# Design review: a minibinder against a HicB family antitoxin

The target is a type II toxin-antitoxin system HicB family antitoxin from Acetobacteraceae.

Target sequence: MTTQVYPAILLKDAGAAADAPIGVVFPDLPGCTSQGDDPRHAAEMAMEALAAHAEATAADGENLPEPSAPGTTPDWLDPRESEVVAHLLVPVELPGRSVRVNITMDEGLLQRVDRAAASHGFTRSGLLAEAVRTWLRRDKDTPRRRRA

Starting binder sequence: DREKYREEQVKVFRAFRKLERAAKKELEKLKEEGIELTEEEYLEALEDKEKLFVEELEELAKEGEVSDEIRRFMRMAKKVFKLYLRSLVKKFAK

The predicted pose of the binder on its target:
């Protein structure tokens, strides 16, 4: 396990009321978003969102990108539409690193894997990893406590 | 309750990643065809990806028992997806 730290930005819509919810975005992690009722709550939600995003990325068999420098903002941030409320540095515990492996399998099966992966939002490696995790869980859940 | 929020959150993140990959594939395909397009023309080509993301989130919201917190999260995700696609096109068109 390794701890990484990613910059995050707390946002409000420009002109929003003082009690409007606070959005959370991560410049390095498009789609890793959240929000809270106030800045303190939003910071808690940032930690939760980053952990969930790391889980989703690992499930896809991928690694998070390297963190940007503190204070980095996304290219799409428009100050006419959004106001930066705060900059955060958010820690996350990362799962075990992905390693490259070489395998061979039937060509037709691989094509079915690729089609299924695309339709379910997986990469090839992500689908294969999920299938293996599912099989390993079922093997442990065999009724007679592991084949007695 | 927090378990259900986490589950929906992961589903939204995966939907985002899926449609991001589809958008990138579309941009690569258009570039391989050898026709130079403007930023606006690239964005028009990606409108269906934005629409699909909104539709997927609306389907998740229709599953019932979706809290107001999850609905607010989904609105933020839709806003960011649209902005992200614009940023992606700007980088790709250069």
């Amino acid at each position: 396990m390794t701890t990484q730290v990613y910059p995050a930005i707390l946002l409000k819509d420009a002109g929003a009321a003082a009690d409007a919810p606070i959005g959370v975005v991560f410049p390095d992690l498009p789609g890793c978003t959240s929000q809270g009722d106030d800045p303190r709550h939003a910071a808690e939600m940032a930690m939760e969102a980053l952990a969930a995003h790391a889980e989703a990325t690992a499930a896809d068999g991928e690694n998070l990108p390297e963190p940007s420098a503190p204070g980095t903002t996304p290219d799409w941030l428009d100050p006419r539409e959004s106001e930066v409320v705060a900059h955060l540095l958010v820690p996350v515990e990362l799962p075990g690193r992905s390693v490259r492996v070489n395998i061979t399998m039937d060509e037709g099966l691989l094509q079915r894997v690729d089609r299924a992966a695309a339709s379910h939002g997986f990469t090839r490696s992500g689908l294969l990893a999920e299938a293996v995790r599912t099989w390993l869980r079922r093997d442990k859940d065999t009724p007679r406590r592991r084949r007695a | 309750d927090r378990e259900k929020y986490r589950e929906e959150q992961v589903k939204v993140f995966r939907a985002f990643r899926k449609l991001e990959r589809a958008a990138k594939k579309e941009l690569e395909k258009l570039k391989e065809e050898g026709i130079e397009l403007t930023e606006e023309e690239y964005l028009e080509a990606l409108e269906d990806k934005e629409k699909l993301f909104v539709e997927e989130l609306e389907e998740l919201a229709k599953e019932g028992e979706v809290s107001d917190e999850i609905r607010r999260f989904m609105r933020m995700a839709k806003k960011v997806f649209k902005l992200y696609l614009r940023s992606l096109v700007k980088k790709f068109a250069k």

All structures and outcomes here are computed, with no assay behind them.

## Round 1

Lys18→Glu + Met76→Glu replaces binder residues that touch the target's Gly121 and Gly23, respectively. This variant's predicted binding is on par with that of the starting design, which remains the incumbent. Glu18 finds no lasting partner and Glu76 only grazes the target, while binder Arg21 gains a salt bridge to target Glu62. Either the glycine contacts matter little or other changes offset their loss.

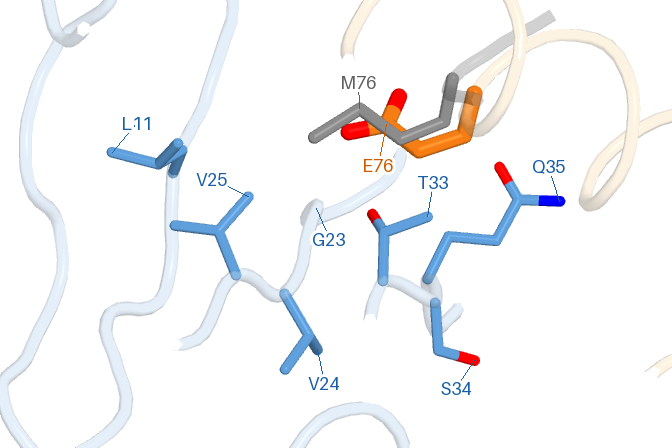
Met76→Glu is shown near target Gly23, Val24 and Thr33, with the old side chain gray, the new one orange and target residues blue. Here and below, any dashes link polar atoms that lie close in one sampled model; the discussion ignores those that don't recur across predictions.

## Round 2

The binder is changed by Leu83→Phe, at a helix 3 position resting against target Trp76. No net effect on binding is predicted, and the incumbent stays. Phe83 keeps the tryptophan contact and also reaches target Glu81. Leucine probably already supplies the useful hydrophobic contact here.

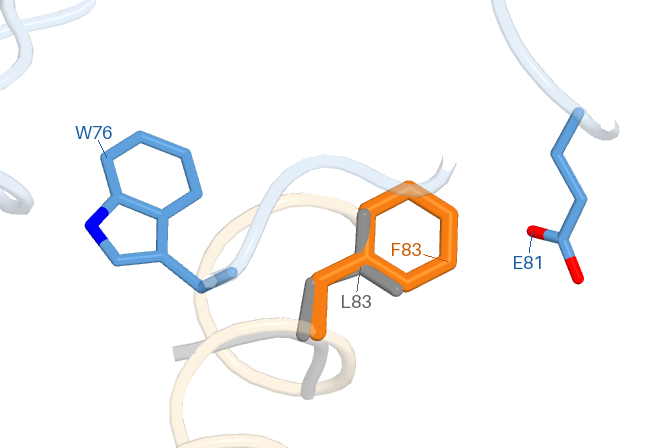
Leu83→Phe is shown beside target Trp76 and Glu81.

## Round 3

Arg17→Glu + Met76→Arg replaces the binder arginine that bridges target Asp60 and Glu62, and the methionine lying against target Gly23. The pair makes predicted binding weaker and is dropped. Arg76 gains a salt bridge to target Asp13, but Glu17 loses its bridges and brings negative charge close to Asp60. That charge reversal is the likelier cause, although it is not tested alone.

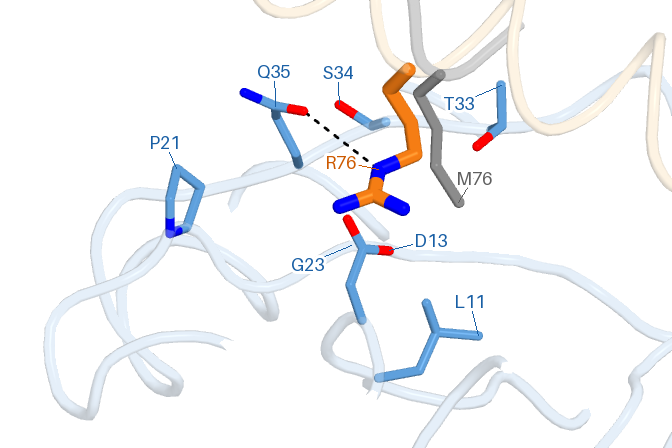
Met76→Arg is shown with target Asp13, Gly23 and Thr33.

## Round 4

Arg72→His + Phe73→Trp alters neighbors on binder helix 3. Arg72 touches target Gln35 and pairs with Asp37, while Phe73 covers target Thr33 and Ser34 and makes a backbone hydrogen bond to Gln35. The variant's modelled binding matches that of the incumbent, which stays. His72 loses the salt bridge and only brushes target Pro21 and Gln35, whereas Trp73 adds hydrogen bonds to Thr33. Gain and loss may cancel.

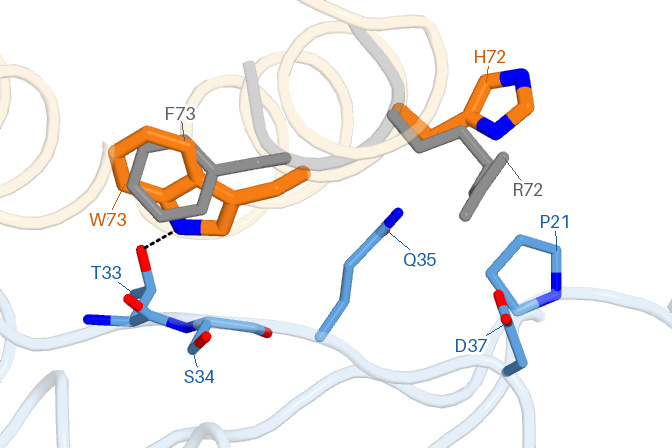
Arg72→His + Phe73→Trp is shown with target Pro21, Thr33, Ser34, Gln35 and Asp37.

## Round 5

Phe13→Glu + Phe16→Leu changes binder helix 1. Phe13 sits among the target's Gly31, Cys32, Ala49, Ala52 and His53, and Phe16 lies against its Pro30 and Gly31. A large impairment of binding is predicted, and the pair is dropped. The binder can no longer be placed reliably, so its new contacts are unknown. Burying a carboxylate in a mostly nonpolar site is a plausible cause, though losing the ring at position 16 may contribute.

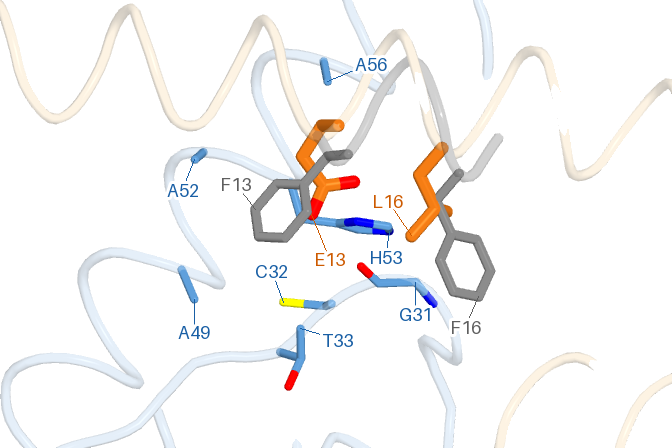
Phe13→Glu + Phe16→Leu is shown with target Gly31, Cys32, Ala49, Ala52 and His53.

## Round 6

Val10→Tyr + Phe13→Gln replaces the binder valine touching target Ala56 and the ring lodged beside target Ala49 and His53. This makes computed binding weaker, so the incumbent stays. Tyr10 touches target Glu55 and Ala56. Gln13 hydrogen-bonds to the backbone of Ala49 and His53 but does not reach target Gly31 or Cys32, and binder Arg6 leaves target Ala52. The hydrogen bonds may not repay the lost ring, or tyrosine may be too bulky.

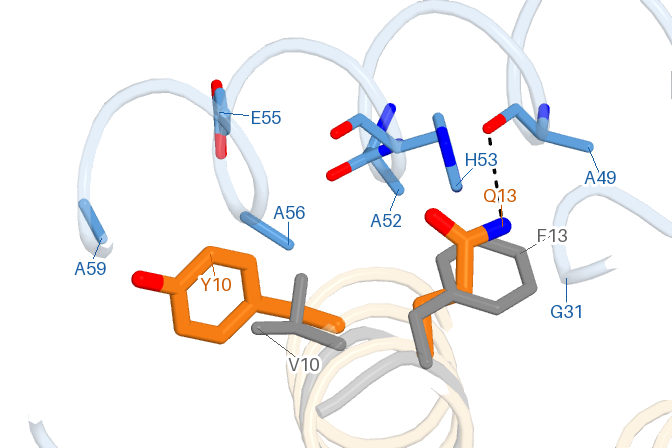
Val10→Tyr + Phe13→Gln is shown with target Ala49, Ala52, His53, Glu55 and Ala56.

## Round 7

Gln9→Gly + Val10→Ile changes binder residues resting on target Ala52 and Ala56, respectively. This variant's expected binding is weaker than the incumbent's, and it is set aside. Ile10 spreads across target Ala52, Glu55 and Ala56, but Gly9 holds no stable contact. Glycine is the likelier culprit, since it removes a side chain and tends to destabilize helices.

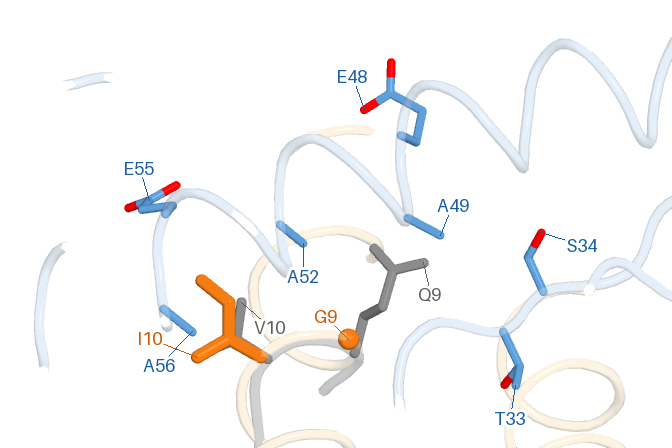
Gln9→Gly + Val10→Ile is shown with target Ala49, Ala52, Glu55 and Ala56.

## Round 8

The binder is changed by Phe13→His + Arg72→Lys, affecting the ring between target Gly31 and His53 and the arginine engaging target Gln35 and Asp37. The prediction is no net change in binding, and the incumbent stays. His13 retains most of the ring's contacts and adds hydrogen bonds to target Thr33 and His53, while Lys72 preserves arginine's partners. Set beside the glutamate and glutamine variants, this suggests that position 13 tolerates polarity within an aromatic ring.

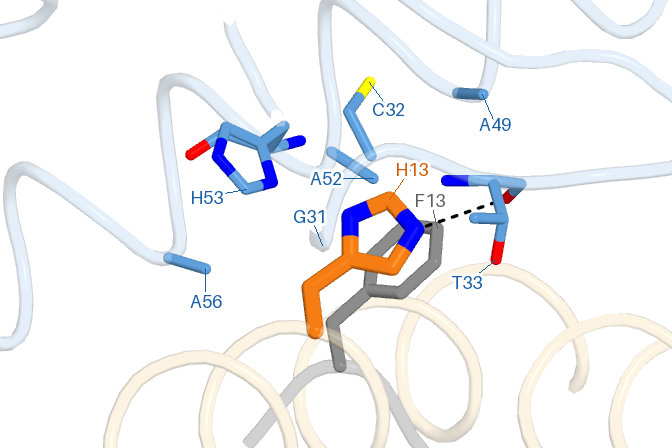
Phe13→His is shown with target Gly31, Cys32, Thr33, Ala49 and His53.

## Round 9

Arg72→His + Met76→Val replaces the binder's partner for target Gln35 and Asp37, and its partner for target Gly23. The pair makes predicted binding stronger, and this variant becomes the incumbent. His72 gives up the salt bridge but lies against target Pro21 and hydrogen-bonds to Gln35, and Val76 settles on target Thr33. Binder Gln9 gains a hydrogen bond to the Thr33 backbone, although binder Phe13 loses some contacts.

His72 brings no net gain alongside Trp73 in round 4, so its value may depend on its neighbors. A compact valine might let the helix seat better, but neither replacement can be credited alone.

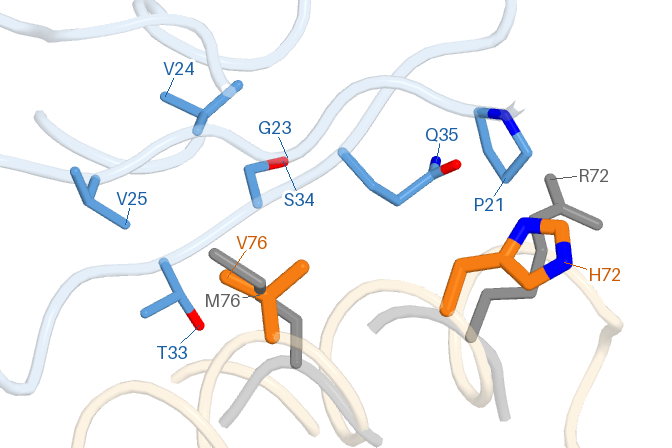
Arg72→His + Met76→Val is shown with target Pro21, Gly23, Thr33 and Gln35.

## Round 10

Phe16→Tyr + Lys91→Asn changes the binder ring against target Pro30 and Gly31, and the lysine paired with target Asp75. The variant's predicted binding is far weaker than the incumbent's, and it is discarded. No dependable arrangement of the complex emerges, so contacts cannot explain the result. The added hydroxyl may fit poorly, and neutral asparagine cannot form a salt bridge.

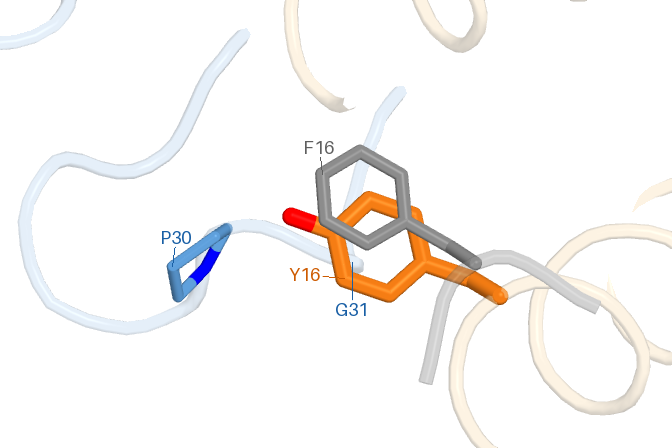
Phe16→Tyr is shown beside target Pro30 and Gly31.

## Round 11

The binder is changed by Lys82→Arg, at a helix 3 position with no persistent target contact. Enhanced binding is predicted, and the replacement joins the incumbent. Arg82 forms a salt bridge with target Glu81, and binder Arg86 gains one with the same residue. Since the charge is unchanged, the benefit probably comes from arginine's longer reach and broad guanidinium group.

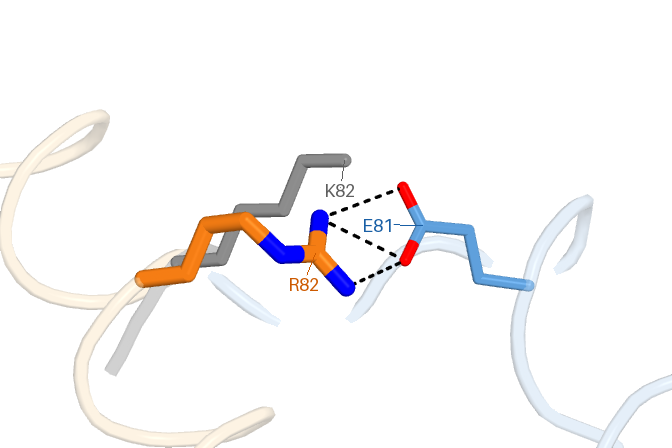
Lys82→Arg is shown beside target Glu81.

## Round 12

Arg2→Gly removes a side chain near the binder's N-terminus that pairs with target Glu48. It makes modelled binding weaker, so Arg2 stays. Gly2 hardly reaches Glu48, and binder Tyr5 loses its hydrogen bond to target Ser34. The salt bridge likely anchors this end of helix 1, and glycine may also encourage fraying.

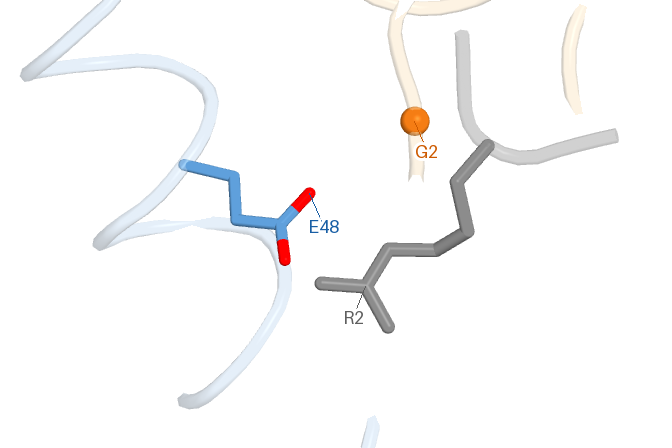
Arg2→Gly is shown beside target Glu48.

## Round 13

Arg6→Glu + Leu83→Ala changes both contacting helices of the binder. Arg6 touches target Ala52 and bridges to Glu55, while Leu83 meets target Trp76. This variant's computed binding is far weaker than the incumbent's, and it is dropped.

Glu6 loses the bridge and sits near the negative charge of target Glu48, whereas Ala83 still touches Trp76. Binder Gln9 and Val10 lose contacts, and binder Arg82 separates from target Glu81. Repulsion is a likely cause, though the smaller side chain at position 83 may share responsibility.

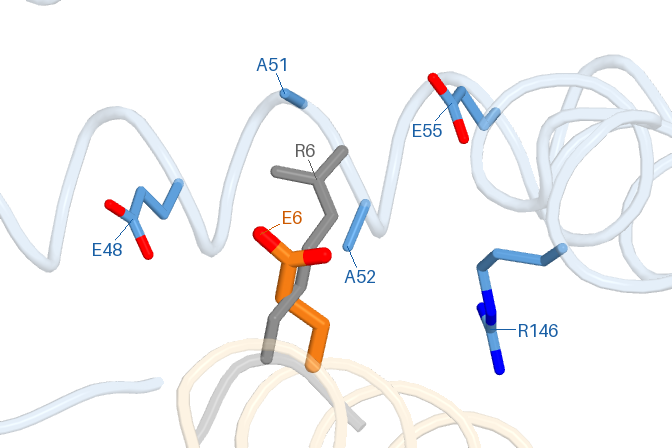
Arg6→Glu is shown with target Glu48, Ala52 and Glu55.

## Round 14

The binder is changed by Arg6→Lys + Phe73→Met. Arg6 engages target Ala52 and Glu55, and Phe73 now lies along target Ser34 and Gln35 with a backbone hydrogen bond to Thr33. What follows is a predicted enhancement of binding, and both replacements enter the incumbent. Lys6 keeps arginine's partners, while Met73 touches only Ser34. These contacts do not explain the gain, and neither replacement is tested alone.

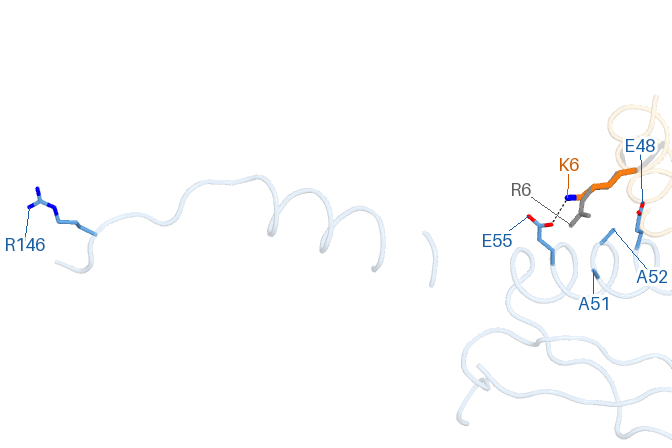
Arg6→Lys is shown with target Glu48, Ala52 and Glu55.

## Round 15

Tyr5→His + Ala77→Ser replaces a binder tyrosine that hydrogen-bonds to target Ser34 and the Gln35 backbone and leans on Met45, plus an alanine against target Thr33. The pair makes expected binding weaker and is not kept. Ser77 still touches Thr33, but His5 has no consistent partner, and binder Gln9 and His72 lose hydrogen bonds to the target. Histidine is probably too short to sustain tyrosine's network, though serine may also carry a cost.

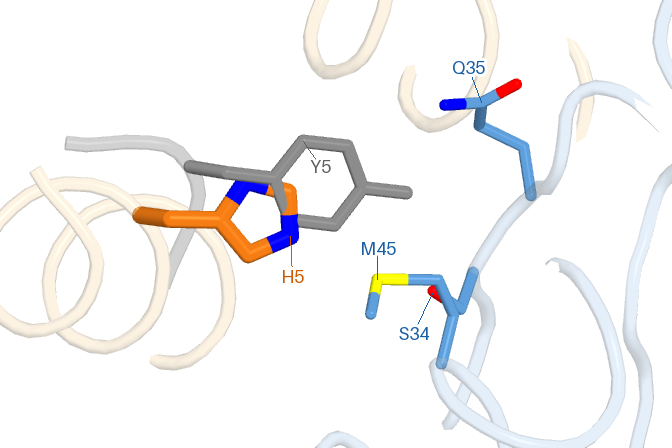
Tyr5→His is shown with target Ser34, Gln35 and Met45.

## Round 16

Arg17→Lys changes the binder residue bridging target Asp60 and Glu62. This variant's predicted binding is weaker than the incumbent's, so Arg17 stays. Lys17 keeps neither bridge and only skims Glu62. Positive charge alone appears insufficient: spanning the two carboxylates probably takes arginine's length and forked end.

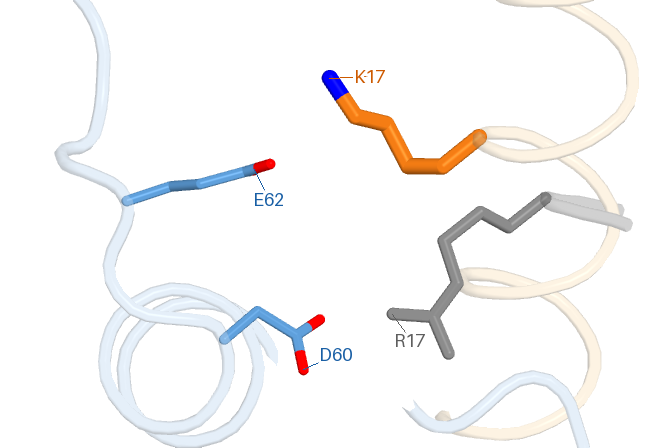
Arg17→Lys is shown beside target Asp60 and Glu62.

## Round 17

The binder is changed by Val10→Ile, at its contact with target Ala56. No net effect on binding is predicted, and valine stays. Ile10 touches the same alanine, so the extra carbon apparently adds little. This supports Gly9 as the liability in round 7, although the incumbent has changed since then.

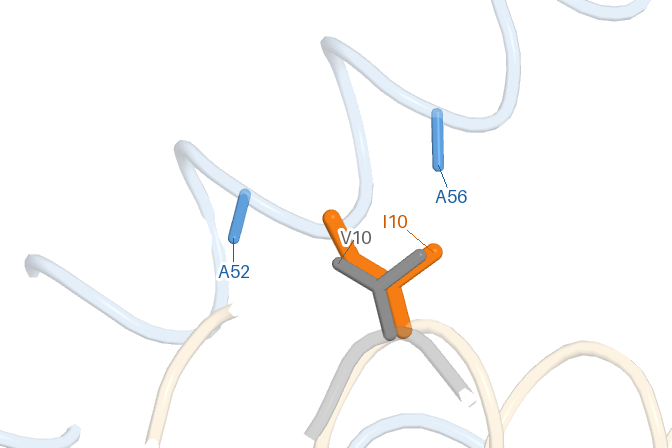
Val10→Ile is shown beside target Ala52 and Ala56.

## The resulting design

The best design is the round 14 variant, carrying Arg6→Lys + Arg72→His + Phe73→Met + Met76→Val + Lys82→Arg. Its predicted binding is far stronger than the starting design's, and its interface is modelled with confidence.

Final binder sequence: DREKYKEEQVKVFRAFRKLERAAKKELEKLKEEGIELTEEEYLEALEDKEKLFVEELEELAKEGEVSDEIRHMMRVAKKVFRLYLRSLVKKFAK

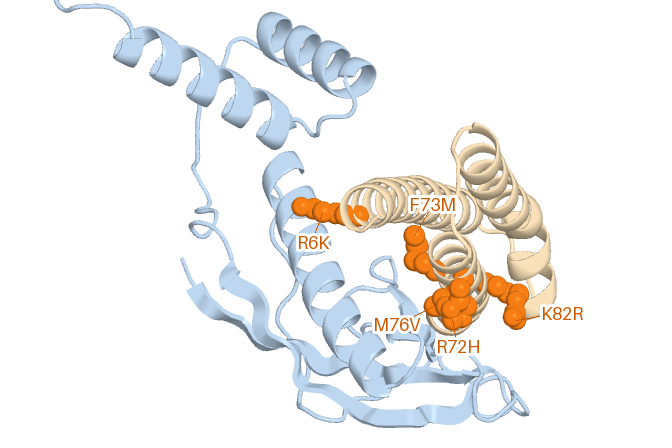
The final complex is shown with the target pale blue, the binder pale orange and the side chains that differ from the start as orange spheres.

## What this target wants from a binder

On binder helix 1, the predictions favor positive side chains facing the target's acids: arginine at position 2 for Glu48, lysine or arginine at 6 for Glu55, and specifically arginine at 17 for Asp60 and Glu62. They also favor an aromatic ring at 13, beside target Gly31 and His53, and valine or isoleucine at 10. Binder Tyr5, Gln9 and Phe16 look worth keeping, though that evidence comes from paired replacements.

On helix 3, the predictions favor the combination of His72, Met73 and Val76 along the target's Thr33 to Gln35 stretch, with arginine at 82 to reach target Glu81. Leucine or phenylalanine at 83 suits target Trp76, and keeping binder Lys91 opposite target Asp75 is prudent.

The predictions argue against acidic residues at binder positions 6, 13 and 17, and against glycine at 2 or 9. They also give no reason to chase extra contacts for their own sake, since several variants add them without improving expected binding.